Scientist: The target is a bacterial mRNA interferase: MQAQSREPARGEVYLCEFDPARGSAQAGTRPAVIVERTAFASVRAKRHVLVAALSSSAKCERLPFCVPVEPGSGTGLRIRSYLNASHLHACSKDRLLRRLGSLPDETLAQVDEALQLMLHL

The starting minibinder is: MSEELKEEILKELFELIGDEAFEFSPRFILLLHSGYDKLEEGDLEDAYKYLNKASKILVKEKRKNKDGDSEEIEEAYKKLKKIMRKVKSLEASQ

Predicted starting complex, target first:
Amino acid sequence: MQAQSREPARGEVYLCEFDPARGSAQAGTRPAVIVERTAFASVRAKRHVLVAALSSSAKCERLPFCVPVEPGSGTGLRIRSYLNASHLHACSKDRLLRRLGSLPDETLAQVDEALQLMLHL
Amino acid sequence: MSEELKEEILKELFELIGDEAFEFSPRFILLLHSGYDKLEEGDLEDAYKYLNKASKILVKEKRKNKDGDSEEIEEAYKKLKKIMRKVKSLEASQ
């Protein structure tokens, strides 16, 4: 069954189910940001969408592609999180469990910059 | 004429972006997105650069998947190279 009645849009934050993965019980659910353009993400026949999983670990701050995401401000996040633009996933739309909110424009602009840097490498 | 070619290229690229066979390579898809955006903006030089980077991803994936999956990657590579040639033709017509 379809988990959502509407299609995802760029910049939205979803609670996503990631494969409980090899050797880790912590794979479960995590917040993630839709980084695919809305024009492509919203196509119903397209069953996967590019996302970046959010982490509460500050270790990515040493990387040039890391964007801090502050809690609140319509994001639906409770704690400061981090987006690593070099670690993206193609996630099934069926695993987008619930929309938590969306990134502020300023934060999404930082994500855009990080993605551009990643693509130039 | 050149607007018709531009629309043709955009349509073909949009279809390639939507191909589920490449969900395993987020960088490939993101490069196609960037190429699409630059093409839409009329920046044919940058559009070509992004598409060329994407084609190199497919070469790398082809080497990794010498078994049965290589036909899908090879077909995508042919489609992308055709798109790239059309971008060059469009650039030359301007």

Colleague: Every structure and binding change here is computed, not measured.

Scientist: Is complex formation favored or disfavored by R27K with H33D, in the binder's second helix?

Colleague: The start has no reliable placement on the target, so its contacts are unknown. The pair is predicted to disfavor binding. The variant is also unplaced, and neither substitution can be blamed alone.

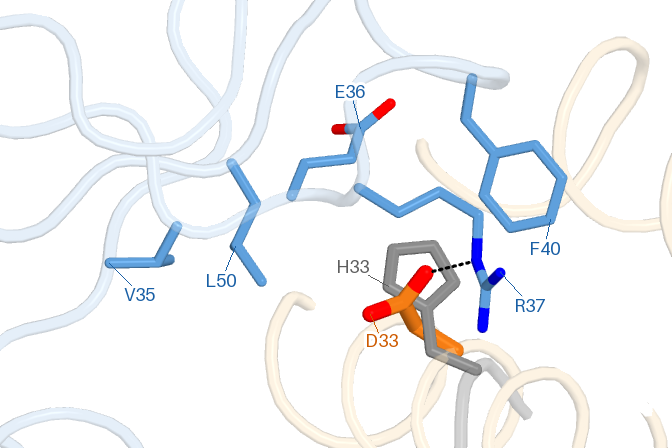
H33D, old side chain gray and new orange, with target E36, R37 and F40 in blue. Here and below, any dashes link polar atoms that lie close in one sampled model; only those that persist from model to model count as bonds in the text.

Scientist: Does I17V, in the first helix, make a better or worse binder?

Colleague: Neither; predicted binding stays comparable. V17 rests against target F40, but the substitution is not kept.

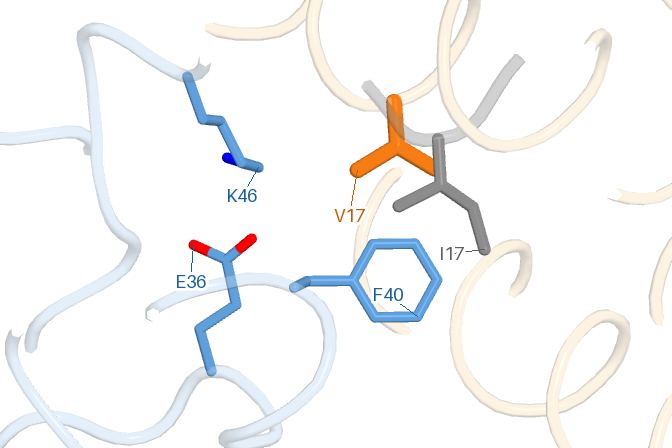
I17V with target E36, F40 and K46.

Scientist: Does the loop variant E20D bind less well than the running best?

Colleague: No, about as well in the model. The shorter acid only grazes target K46 and H48, and is not adopted.

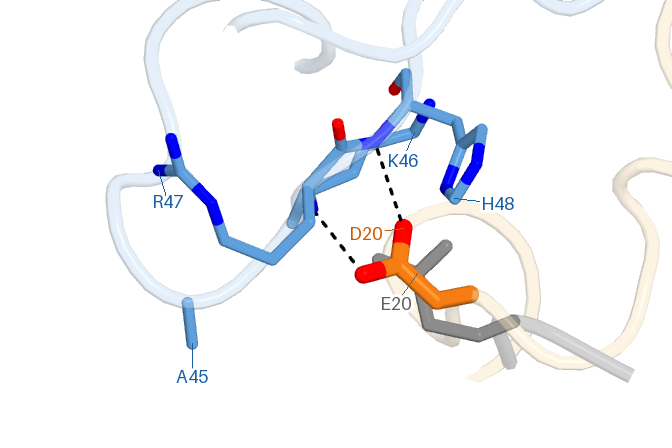
E20D with target K46, R47 and H48.

Scientist: How does I17M, with E23D in the loop, change binding?

Colleague: The pair erodes predicted binding, with no dependable contacts to explain why.

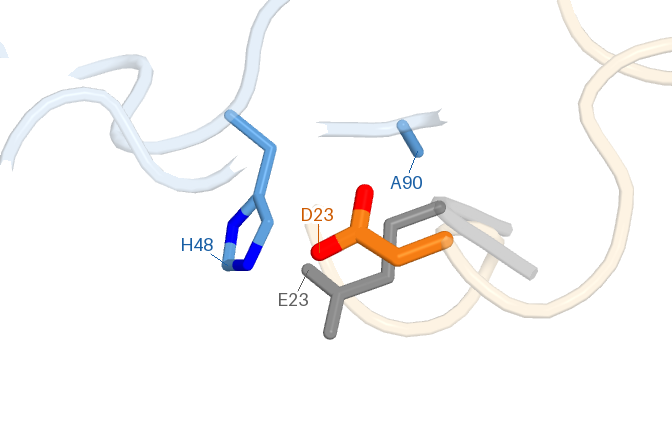
E23D with target H48 and A90.

Scientist: Is complex formation favored by L30R, in the second helix?

Colleague: Disfavored, by prediction. The placement is uncertain, though a charge may suit this position less than a hydrocarbon.

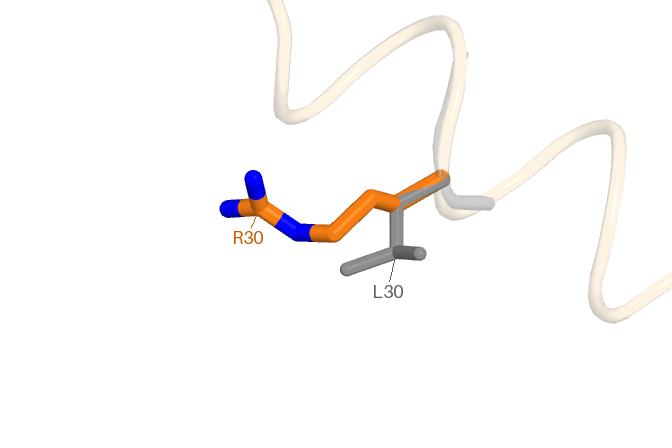
L30R, with the old binder laid onto the new pose and no target residue nearby.

Scientist: Does E20N make a better or worse binder?

Colleague: A worse one, as modeled. Since aspartate is tolerated, the negative charge may matter.

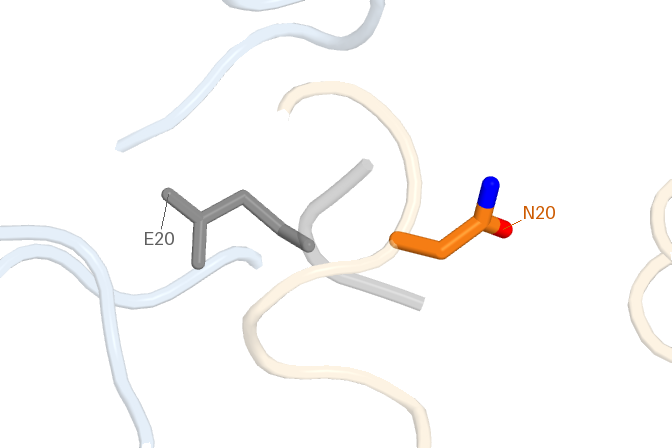
E20N, with the old binder laid onto the new pose and no target residue nearby.

Scientist: Does the P26Y variant, changed in the second helix, bind less well?

Colleague: Yes, it is expected to. Tyrosine may be too bulky, but no trustworthy structure confirms that.

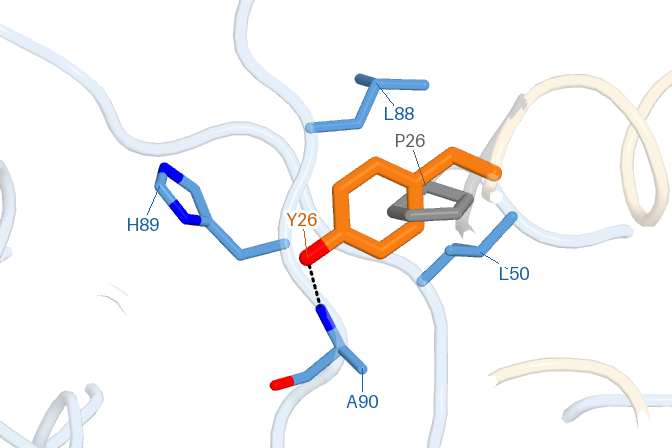
P26Y with target L50, L88 and H89.

Scientist: How does I29L, in the same helix, change binding?

Colleague: It leaves predicted binding about as is, and the placement unresolved. The start remains the running best.

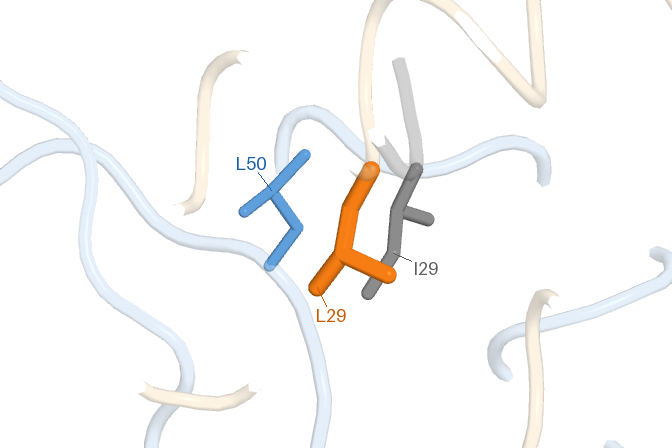
I29L with target L50.

Scientist: Is complex formation favored or disfavored by H33N?

Colleague: Favored in the model, making this the running best. The binder now has a defined position, with N33 against target E36, R37 and F40. Its compact amide hydrogen-bonds to E36 and the R37 backbone, probably anchoring the helix.

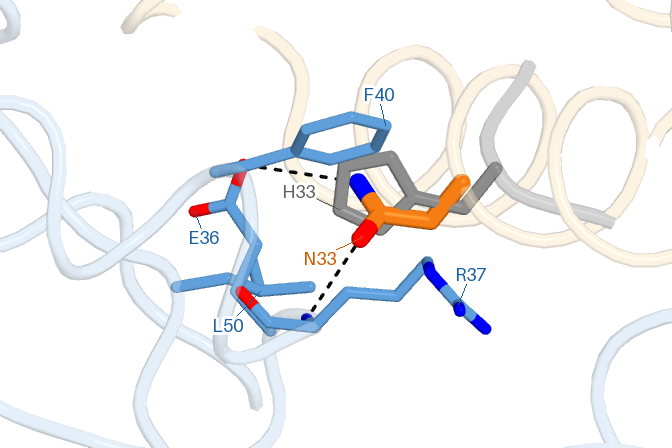
H33N with target E36, R37 and F40.

Scientist: Second-helix L31 touches target L119. Does L31F make a better or worse binder?

Colleague: A far worse one, by prediction. The defined placement is lost, perhaps because the rigid ring cannot fit where leucine does.

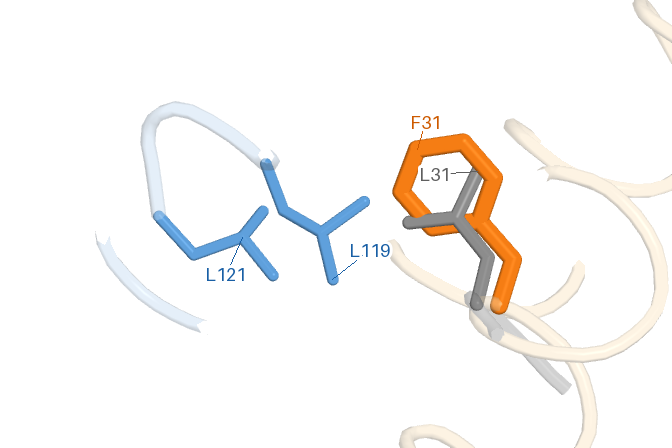
L31F with target L119 and L121.

Scientist: First-helix F14 lies against target F40 and V43. Does the F14D variant bind less well?

Colleague: Yes, far less well in the model, with no settled pose. A carboxylate is probably costly to bury against that hydrophobic patch.

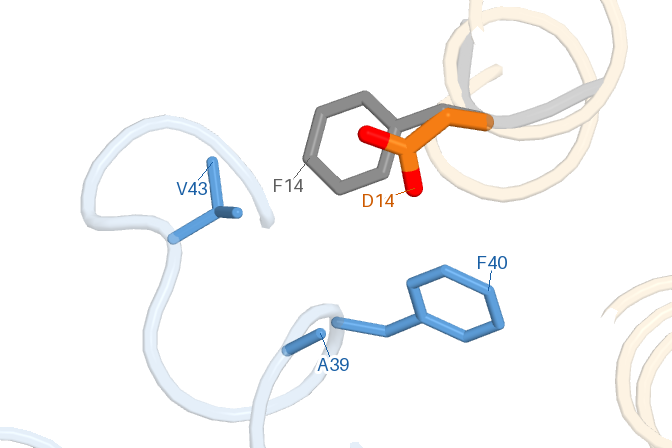
F14D laid onto the earlier pose, with target A39, F40 and V43.

Scientist: First-helix G18 makes no consistent target contact. How does G18Y change binding?

Colleague: It sharply erodes predicted binding and leaves the docking uncertain. There may be no room for so large a ring.

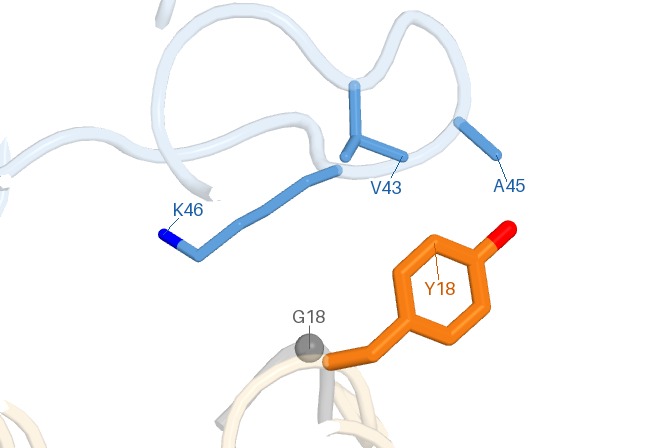
G18Y with target V43, A45 and K46.

Scientist: Binder E20 touches target R47 and hydrogen-bonds to its backbone and to H48, while second-helix E40 forms a salt bridge with target R37. Is complex formation favored by E20T with E40D?

Colleague: Strongly disfavored, as computed, with no reliable placement. The shorter side chains may miss their partners, though their effects cannot be separated.

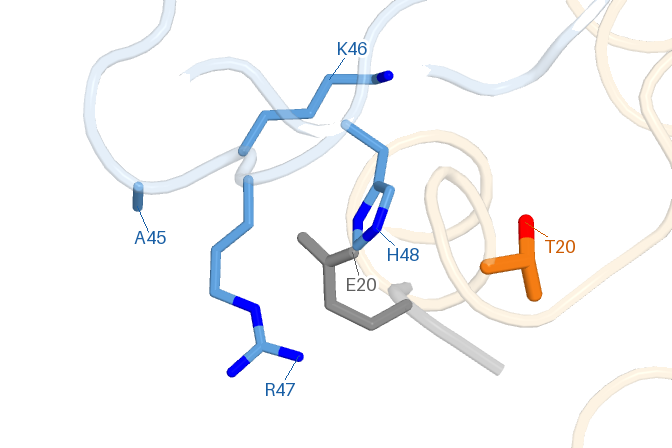
E20T laid onto the earlier pose, with target K46, R47 and H48.

Scientist: Binder I17 touches target F40, and N33 bonds to target E36 and R37. Does I17V with N33D make a better or worse binder?

Colleague: A worse one in the prediction, without a clear pose. Aspartate lacks the amide's hydrogen-bond donor and may repel E36.

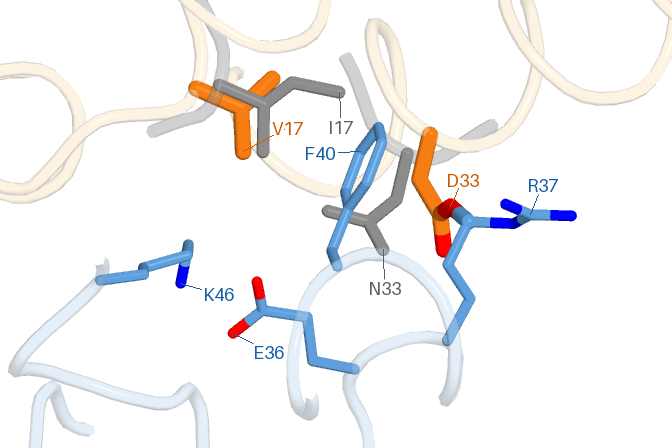
N33D and I17V with target E36, R37, F40 and K46.

Scientist: With N33 retained, does the I17V variant bind less well than the running best?

Colleague: No, it is predicted to bind far better, and is carried forward. V17 still meets target F40, while binder L13, F14 and P26 gain contacts with target F40, A39 and L50, respectively. Binder E23 lets go of target H48, and P26 of target H89.

The smaller side chain may let the binder resettle. Since I17V makes little difference to the starting design, its benefit seems to depend on N33, which also implicates N33D in the previous loss.

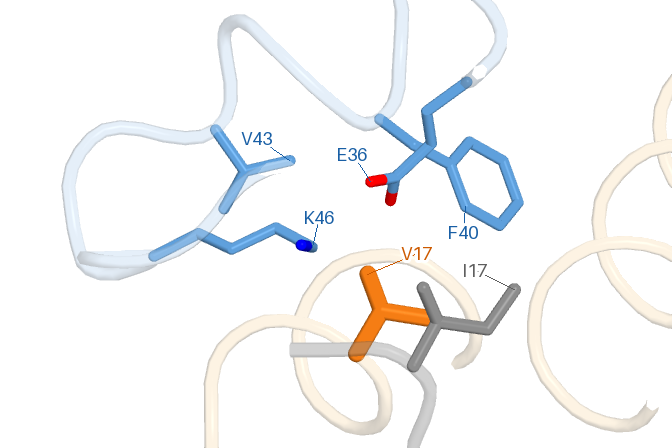
I17V with target E36, F40, V43 and K46.

Scientist: Binder P26 now sits against target L50 and L88. How does P26V change binding?

Colleague: It greatly erodes modeled binding. V26 keeps both contacts and binder L30 gains target L119, but L13 leaves target F40, and E20 loses target K46 and its bond to the H48 backbone. Proline's rigidity may hold the preceding loop in position.

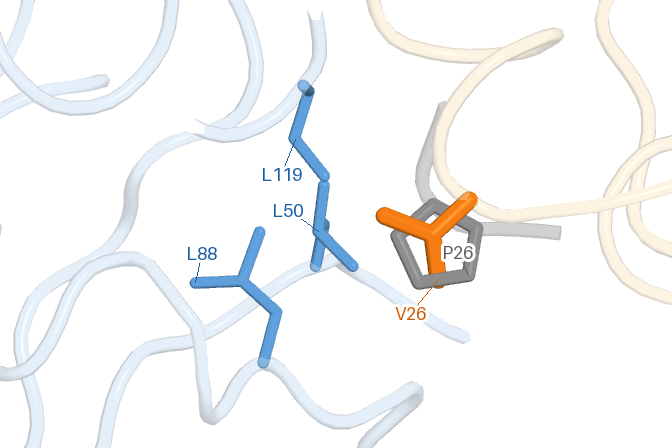
P26V with target L50, L88 and L119.

Scientist: Binder F14 touches target A39, F40 and V43. Is complex formation favored or disfavored by F14V?

Colleague: Neither, by prediction, so F14 stays. V14 keeps A39 and F40 but misses V43, and binder L13 loses F40. Set beside F14D, this suggests hydrophobicity matters more here than size.

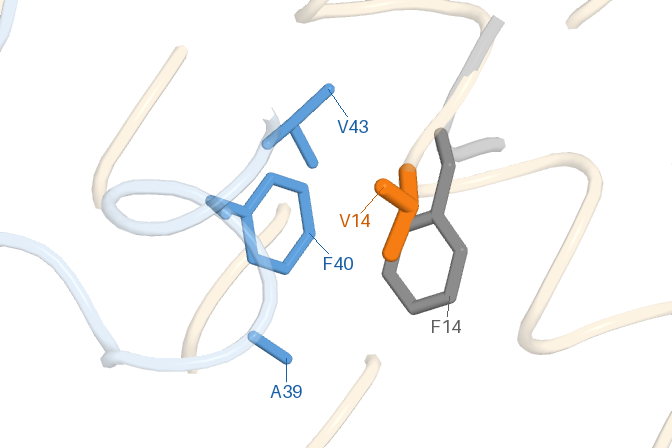
F14V with target A39, F40 and V43.

Scientist: Binder G18 only brushes target V43, A45 and K46, and second-helix S34 has no lasting contact. Does G18V with S34V make a better or worse binder?

Colleague: A better one in the model, and both are kept. V18 nestles against target V43 and K46, and V34 against target L119. Binder E20 gains a salt bridge with K46 while losing a hydrogen bond to target H48. Binder P26 and L30 pick up target H89 and L119, while L13 and F14 lose target F40 and A39.

The valines probably fill gaps with modest nonpolar bulk, where tyrosine at 18 seems excessive. Neither can be credited alone.

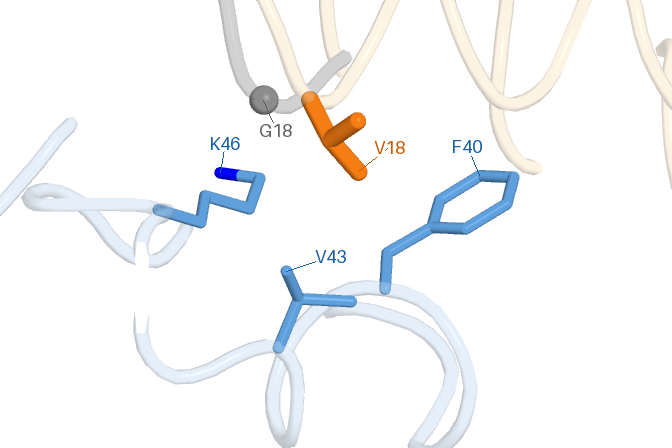
G18V with target F40, V43 and K46.

Scientist: Which design is best overall?

Colleague: The one carrying I17V, G18V, H33N and S34V, with a confidently modeled interface and far better predicted binding than the start: MSEELKEEILKELFELVVDEAFEFSPRFILLLNVGYDKLEEGDLEDAYKYLNKASKILVKEKRKNKDGDSEEIEEAYKKLKKIMRKVKSLEASQ

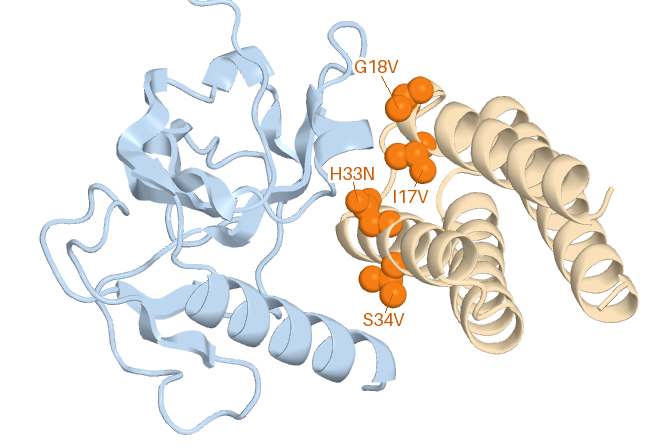
The final complex, target pale blue and binder pale orange, with side chains that differ from the start as orange spheres.

Scientist: What does this target want from a binder?

Colleague: The predictions favor nonpolar cover for two patches. Around target F40 and V43, that means a hydrophobic residue at binder position 14 and valines at 17 and 18. Across target L50, L88, L115 and L119, it means binder P26 and the aliphatic I29, L30, L31 and V34.

They also favor polar anchors: a neutral amide at binder 33 for target E36 and the R37 backbone, and an acid at 20 for target K46 and the neighboring backbone. Binder D37 and E40 pair with target R37, and Y36 lies against target R37 and F40. Binder R27 bonds to the backbone of target M118 and L119, and Y50 to target H120. None of those five binder residues is tested alone.

The predictions argue against charge at binder 14 or 30, large rings at 18 or 31, replacing P26 with valine or tyrosine, removing the charge at 20 and, probably, putting an acid at 33.